# Remodelling a nanobody against a bacterial DUF4145 domain-containing protein

## The starting design

The starting design was a nanobody (VHH) of 114 residues, set against a largely helical site on a bacterial DUF4145 domain-containing protein. All structures and outcomes here were computed, with the effect of each replacement inferred from a predicted interface rather than measured.

Target: MYEGRPSGGVEFYRLLFESPEFCAELGQVTLASGQLEAELIRLLKRKSPTKAAEGQPLGKLIQLAEKHQALDSNVISCLNELCKQRNYLAHNIYSLFIELIEETRLERSNLLDSDVHTYIERAWQLKENLIHLAEVVRDA

Starting nanobody: QVQLVESGGGLVQAEGSLRLSCLVSGDILFPTLMGWYRQAPGKQREFVARIDNDGKTKYADSVRGRFTISKDNSKKTLYLQMGSLQPEDTAVYYCRLLSFDEYWGQGTQVTVSS

In silico complex, binder last:
């Protein structure tokens, strides 16, 4: 049985922040998101001659693809899930760990894992899935 | 759905060897990363080894040189060859698969006696 307290949220966040491998994978998530966005814009231009897609964030591009029936519904579902995962990794990790410091559900849930490797692997998985779906969209 | 079933655990004397297997069932449509984690009594789960879709491996420092991760795609099986086992390697070993979703096996017990 674990007898110590979990690492404080700020301390685990710092371990992630200082992990070159985690930061590299997260940077590649950003690049892969851009690749997917570009393929969605290209697809939308083929299916609907409009400029509405240019400069739009990933979530909006997915909405436009769905609206114009440019992709199968199962692909849209996968895209929405990856967008949610990207938002979590890019924007919400620090907020989640701050809630732990304020005695939040993070402390209670034991969802936080002091093993930096599980987060490296999640970032890798997200990056690879984004690239894979970008290729699916390109070929659509 | 994807399921992971570990096997190959057991009781072994120090300096002995074991080979763990993890059979993957179900459809995998996305790139995969697979790995092994372990959890000893009273400790947090720790990373042991991983292998990515291209066959690139990474090992925890505590097992480097003694453990080898590999996979056989035709048999849908992940392996962990464990050599030069020591009592501190005693733990439940978990197979992990990341694809579109994240999956864990039920774990297999490895006990290394002195």

Residues are numbered sequentially along each chain, without an antibody numbering scheme.

The nanobody lay along the target helix running from H117 to L133. Near one end, F30 and P31 of CDR1 covered target H132, while F100 of CDR3 reached across to target C78, E81 and L82 on a neighbouring helix. In the middle, binder L33, D52 and N53 gathered around target W124, and binder R50 and R96 formed salt bridges with target E121, which also accepted a hydrogen bond from framework Y37. Framework Q44 and F47 met target S114 and H117, and binder E102 paired with target R122.

Each variant was made from the best design so far, the incumbent, and compared with it.

## D54Y/D101Y

Carrying D54Y/D101Y, the nanobody was predicted to bind more strongly than the starting design. In CDR2, D54 had made no lasting contact, whereas Y54 lay against target W124 and E128 and hydrogen-bonded to E128. In CDR3, D101 had only grazed target Q125, and Y101 found no stable partner.

Tyrosine offers both a ring and a hydroxyl, which plausibly suited a tryptophan beside a glutamate. However, the replacements came together and several backbone hydrogen bonds were rearranged, so neither could take sole credit. This variant became the incumbent.

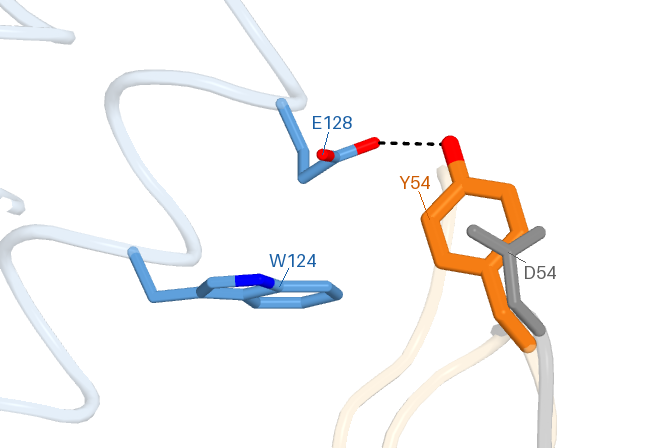
D54Y beside target W124 and E128, with the old side chain in gray, the new one in orange and target residues in blue. Here and below, any dashes link polar atoms that lie close in one sampled model; the description keeps to bonds found in a majority of the models.

## N53G

N53G probably made a far worse binder, according to the prediction. N53 in CDR2 had only brushed target W124, yet with glycine there the whole pose shifted. Binder F30 left target H132 and L133 for L82, and binder P31 lost its backbone hydrogen bond to target Q125. The lost side-chain contact seemed too small to explain this; glycine's flexibility may have unsettled the loop.

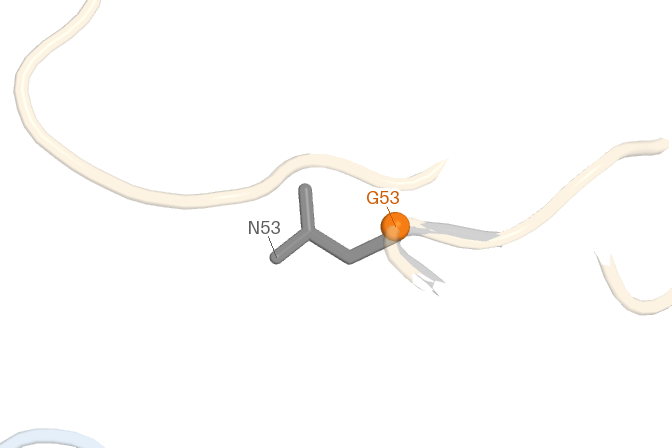
N53G, with the old binder superimposed on the new pose and no target residue near enough to be drawn.

## R96M/F100Y

The computed outcome of R96M/F100Y was a large loss of engagement. Both positions lay in CDR3, where R96 had paired with target E121 and touched T118, and F100 had rested on target C78, E81 and L82. The variant could not be placed reliably, so its new contacts were unknown. Removing a charge and adding a hydroxyl to a contacting ring were both possible causes, which this variant could not separate.

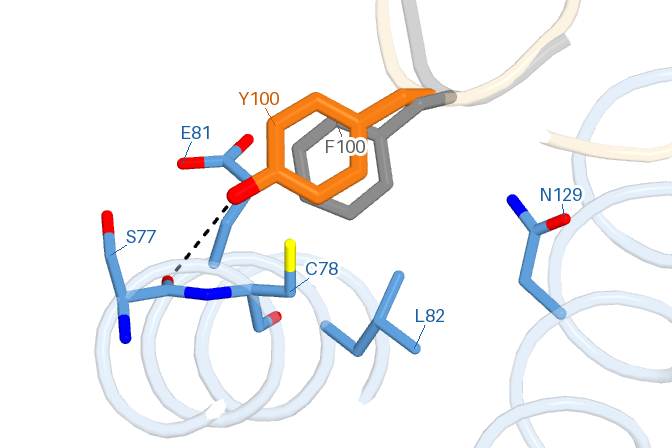
F100Y with target S77, C78, E81, L82 and N129.

## L33Y/D52K

Following L33Y/D52K, the complex showed severely impaired binding in the prediction. L33 of CDR1 had fitted against target E121 and W124, and D52 of CDR2 against W124. Again the nanobody's placement was too uncertain to interpret. Enlarging both residues, and reversing the charge of one, may have been more than the surface around W124 could accommodate.

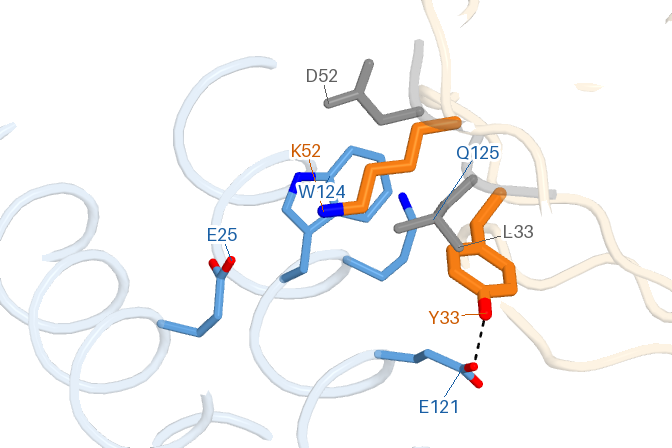
L33Y/D52K with target E25, E121, W124 and Q125.

## L33Q

With L33Q, the modelled interaction roughly matched that of the incumbent. Glutamine preserved leucine's contacts with target E121 and W124 and hydrogen-bonded to Q125 and the backbone of E121. The position therefore seemed to tolerate a polar side chain of similar size, whose hydrogen bonds may merely have repaid the cost of shedding water. Leucine was retained.

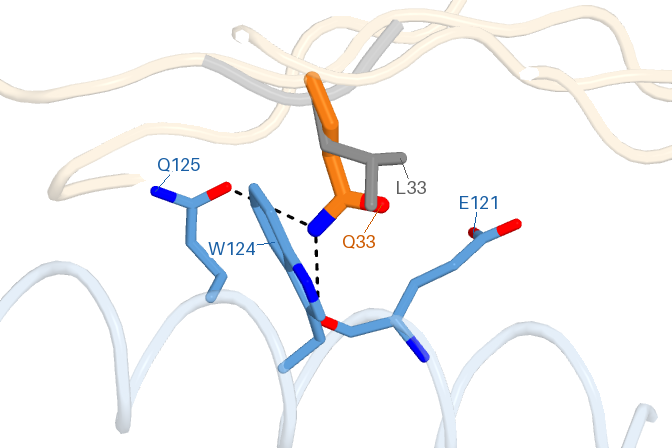
L33Q with target E121, W124 and Q125.

## D52R

The prediction marked D52R as probably a much poorer binder. Arginine still touched target W124, as aspartate had, and added a salt bridge to target E25. Its neighbours suffered, however: binder Y54 came away from W124, and binder Y37 and R50 lost hydrogen bonds to target E121 and H117, respectively. A long cation close to R50 may have disturbed these contacts at a cost the new ion pair could not cover.

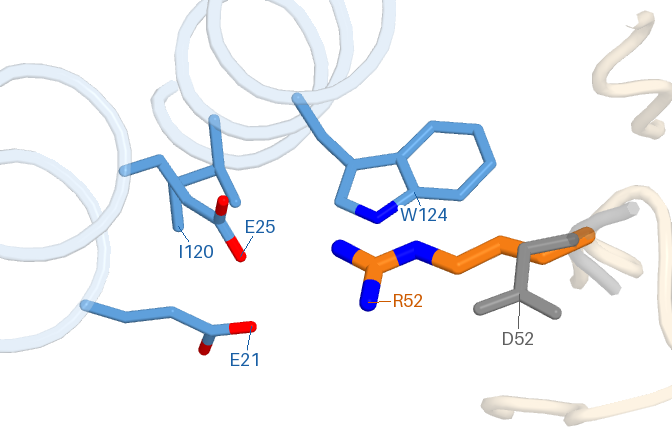
D52R with target E21, E25, I120 and W124.

## R50L

For R50L, the predicted result was a large loss. R50 of CDR2 had formed salt bridges with target E21 and E121 and a hydrogen bond with H117. Leucine made only glancing contact with H117 and E121, and the pose shifted, taking binder L33 off E121 and breaking the backbone hydrogen bond from binder P31 to target Q125. This acidic patch apparently called for arginine's reach and charge.

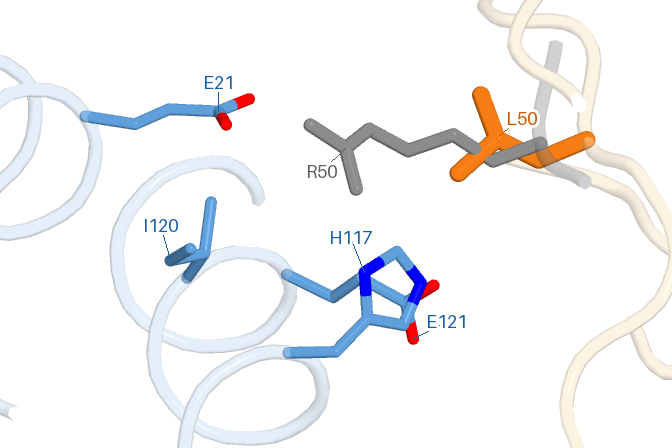
R50L with target E21, H117, I120 and E121.

## L98T

After L98T, the complex was predicted to show improved binding. L98 of CDR3 had lain across target E121, R122 and Q125, all charged or polar. The smaller threonine touched only Q125, but hydrogen-bonded to it. Elsewhere, binder L33 lost its backbone hydrogen bond to Q125, and binder R96 drew away from target T118.

A small polar side chain probably suited these surroundings better than a hydrocarbon, even though it covered less surface. This variant became the incumbent, carrying D54Y/L98T/D101Y.

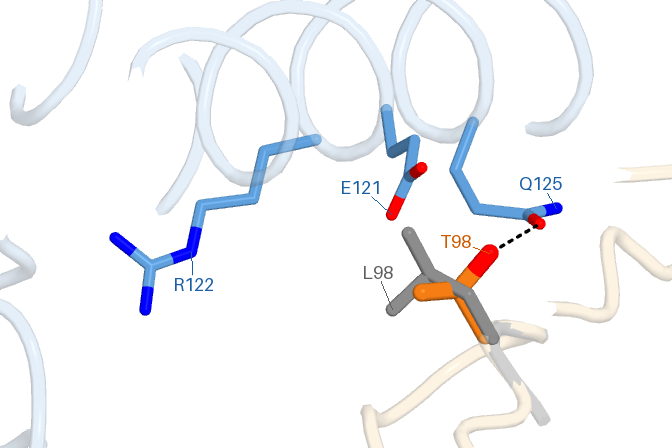
L98T with target E121, R122 and Q125.

## F100Q/Y101K

Bearing F100Q/Y101K, the nanobody formed a weaker predicted interaction than the incumbent. F100 had covered target C78, E81 and L82, while Y101 had by now settled against E81. Q100 merely skimmed target Q85 and N129, and K101 made no steady contact despite the glutamate nearby. This patch seemed to prefer broad rings to flexible polar chains, although the loss could not be divided between the two positions.

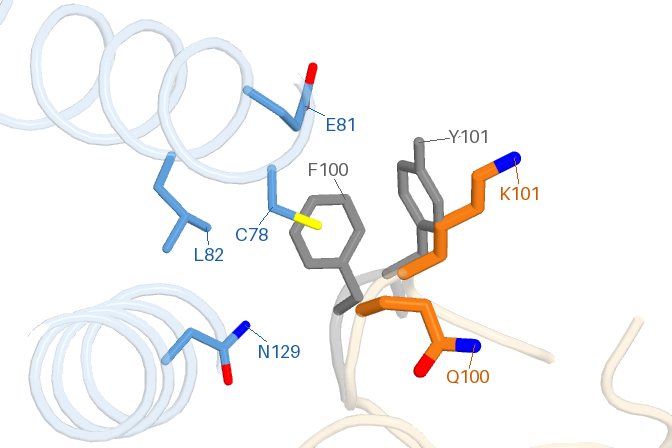
F100Q/Y101K with target C78, E81, L82 and N129.

## R96M

On its own, R96M was computed to be, in all likelihood, a far worse binder. Methionine scarcely reached target E121, so the salt bridge disappeared. It also removed a positive charge from the vicinity of target R122, but the ion pair apparently mattered more than that repulsion. R96M might thus have sufficed to explain the earlier loss with R96M/F100Y, leaving the effect of F100Y unknown.

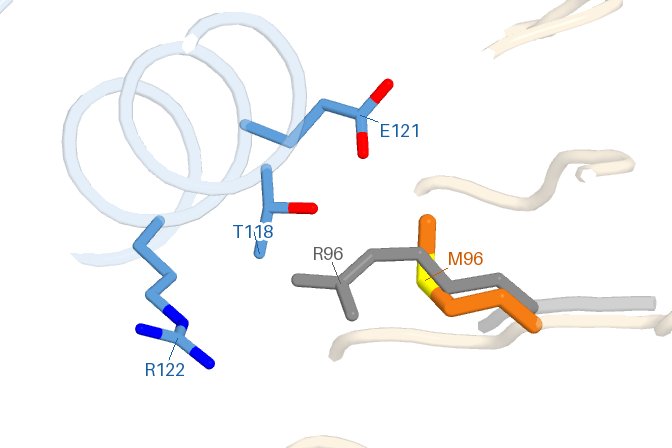
R96M with target T118, E121 and R122.

## Y54A

The modelled effect of Y54A on engagement was a loss. Alanine kept neither the tyrosine's contact with target W124 and E128 nor its hydrogen bond to E128, and binder Y37 lost a hydrogen bond to target T118. This single replacement supported a contribution from Y54, without distinguishing its ring from its hydroxyl.

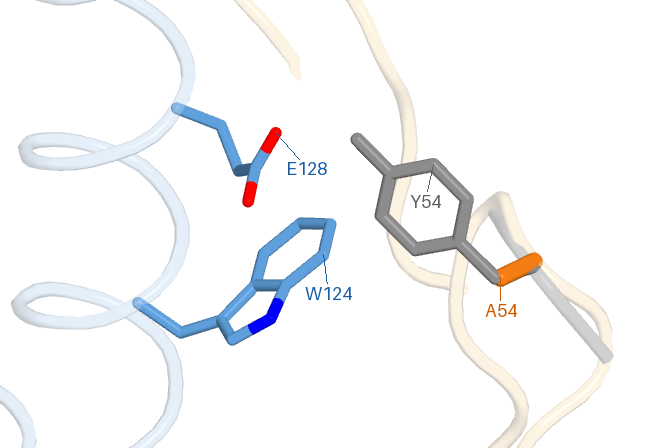
Y54A with target W124 and E128.

## S99G

Following S99G, predicted binding was greatly impaired. Both serine and glycine at this CDR3 position made a backbone hydrogen bond to target N129, so the contacts did not explain the result. One possibility was that glycine loosened the loop that presented T98 and F100.

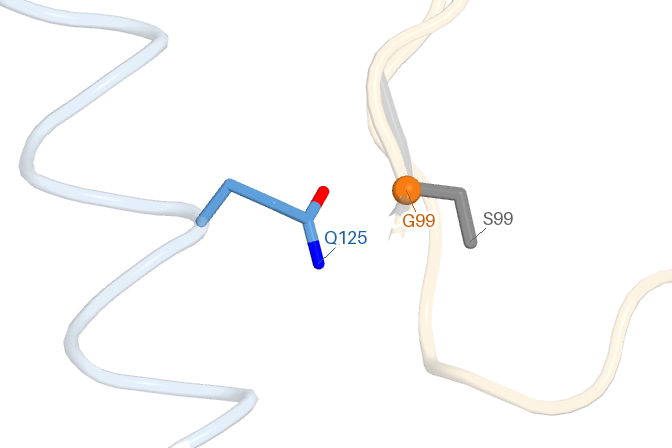
S99G with target Q125.

## L33A/Y101W

Carrying L33A/Y101W, the nanobody was expected to bind more weakly than the incumbent. Alanine still touched target W124 but no longer reached E121, while tryptophan lay against target E81 much as tyrosine had. The shortened side chain at position 33 offered the more visible explanation, but a cost from the larger ring could not be excluded.

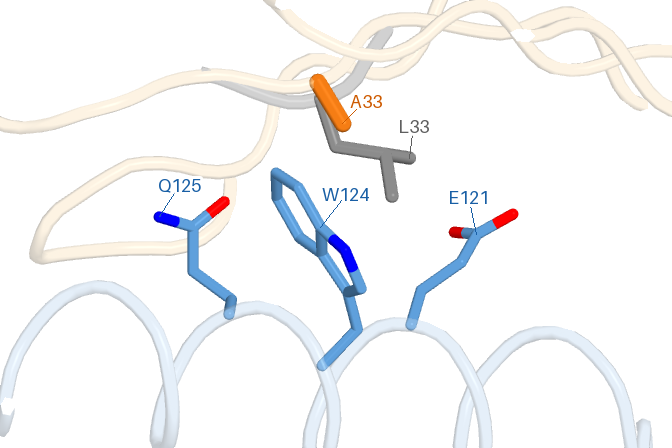
L33A with target E121, W124 and Q125.

## T32S/E102D

T32S/E102D probably gave a worse binder in the model. T32 of CDR1 had lightly touched target W124 and Q125, and serine grazed only Q125. E102 of CDR3 had formed salt bridges with both target R108 and R122, whereas the shorter aspartate reached only R122. Glutamate's extra length may have mattered, but the two replacements were not tested apart, and other contacts changed around target T118 and E128.

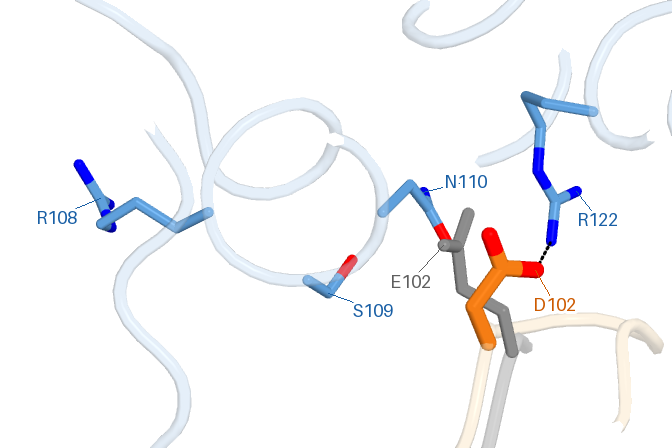
E102D with target R108, S109, N110 and R122.

## L33F

The predicted consequence of L33F was a large loss. Like leucine, phenylalanine contacted target E121 and W124, and its backbone gained a hydrogen bond to Q125, while binder Y37 lost one to target T118. These changes hardly accounted for so large an effect. The ring may have been too bulky, which would also fit the result with L33Y/D52K.

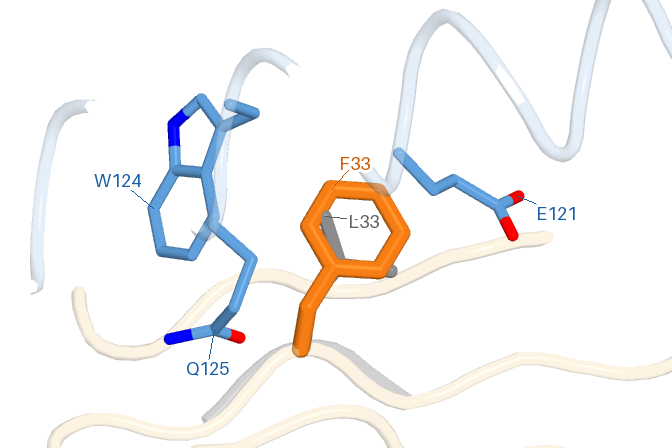
L33F with target E121, W124 and Q125.

## R50S

With R50S in place, the complex showed impaired binding in the prediction. Serine hardly touched target E121 and replaced neither arginine's salt bridge to it nor the hydrogen bond to target H117. Binder Y37 also lost a hydrogen bond to target T118. Since a hydrophobic and a small polar substitute had both fallen short, the long, charged side chain appeared to be what counted.

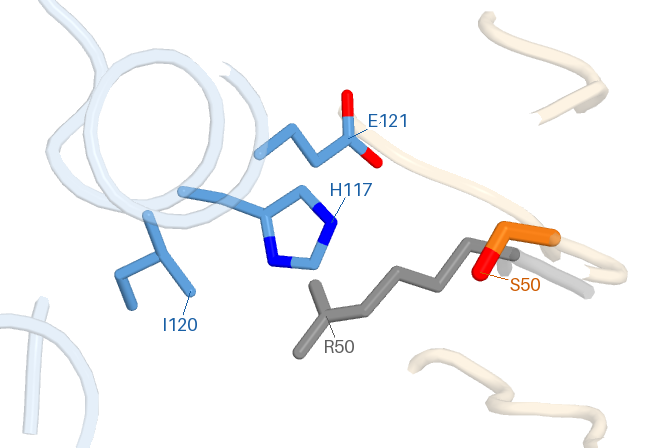
R50S with target H117, I120 and E121.

## L33I

L33I left the nanobody with a weaker computed interaction than the incumbent. Isoleucine kept the contacts with target E121 and W124, while binder Y37 lost a hydrogen bond to target T118 and, with binder R96 and W104, rested against that residue instead. Isoleucine has leucine's volume but branches nearer the backbone. Together with the tolerance of glutamine, this suggested that shape mattered more than hydrophobicity at position 33.

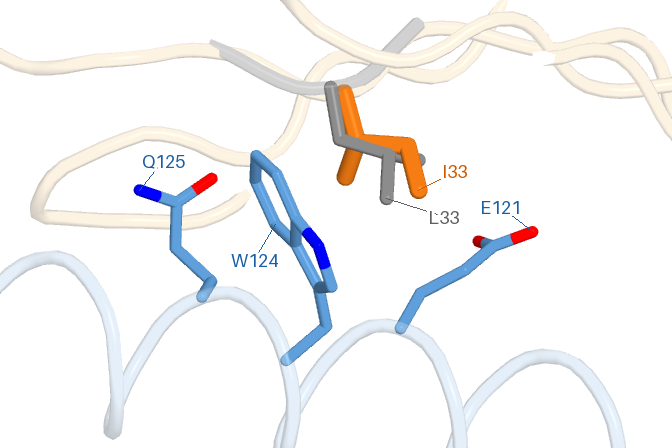
L33I with target E121, W124 and Q125.

## What the target favored

The best design carried D54Y/L98T/D101Y. It was predicted to bind far better than the starting nanobody, and its interface was modelled with confidence.

Final nanobody: QVQLVESGGGLVQAEGSLRLSCLVSGDILFPTLMGWYRQAPGKQREFVARIDNYGKTKYADSVRGRFTISKDNSKKTLYLQMGSLQPEDTAVYYCRLTSFYEYWGQGTQVTVSS

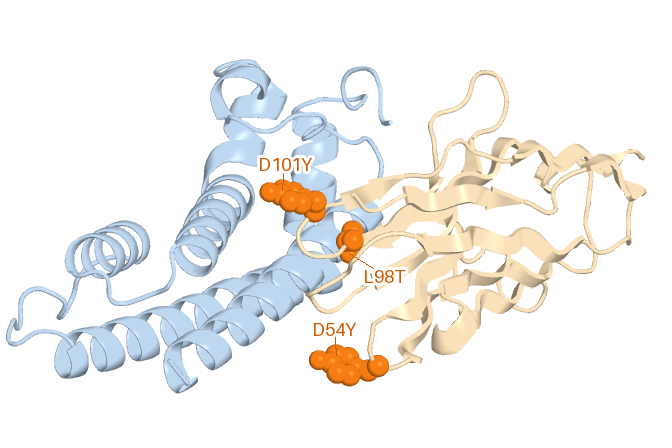
The final complex, with the target in pale blue, the binder in pale orange and side chains that differ from the start as orange spheres.

The predictions favored an interface centred on target E121, met by arginines at binder positions 50 and 96. Beside it, they favored a medium-sized side chain unbranched at the β-carbon, leucine or glutamine, at position 33, a tyrosine at 54 against target W124 and E128, and a small, polar threonine at 98 for target Q125. Evidence from paired replacements pointed less firmly to aromatic residues at 100 and 101 over the patch formed by target C78, E81 and L82, and to glutamate at 102 between target R108 and R122. Binder F30, P31, Y37, Q44 and F47 also lined the modelled interface but were never varied.

The predictions disfavored uncharged substitutes for either arginine, a long cation at 52, an aromatic or β-branched residue at 33, and glycine at 53 or 99, even though those last two positions offered the target little side-chain contact.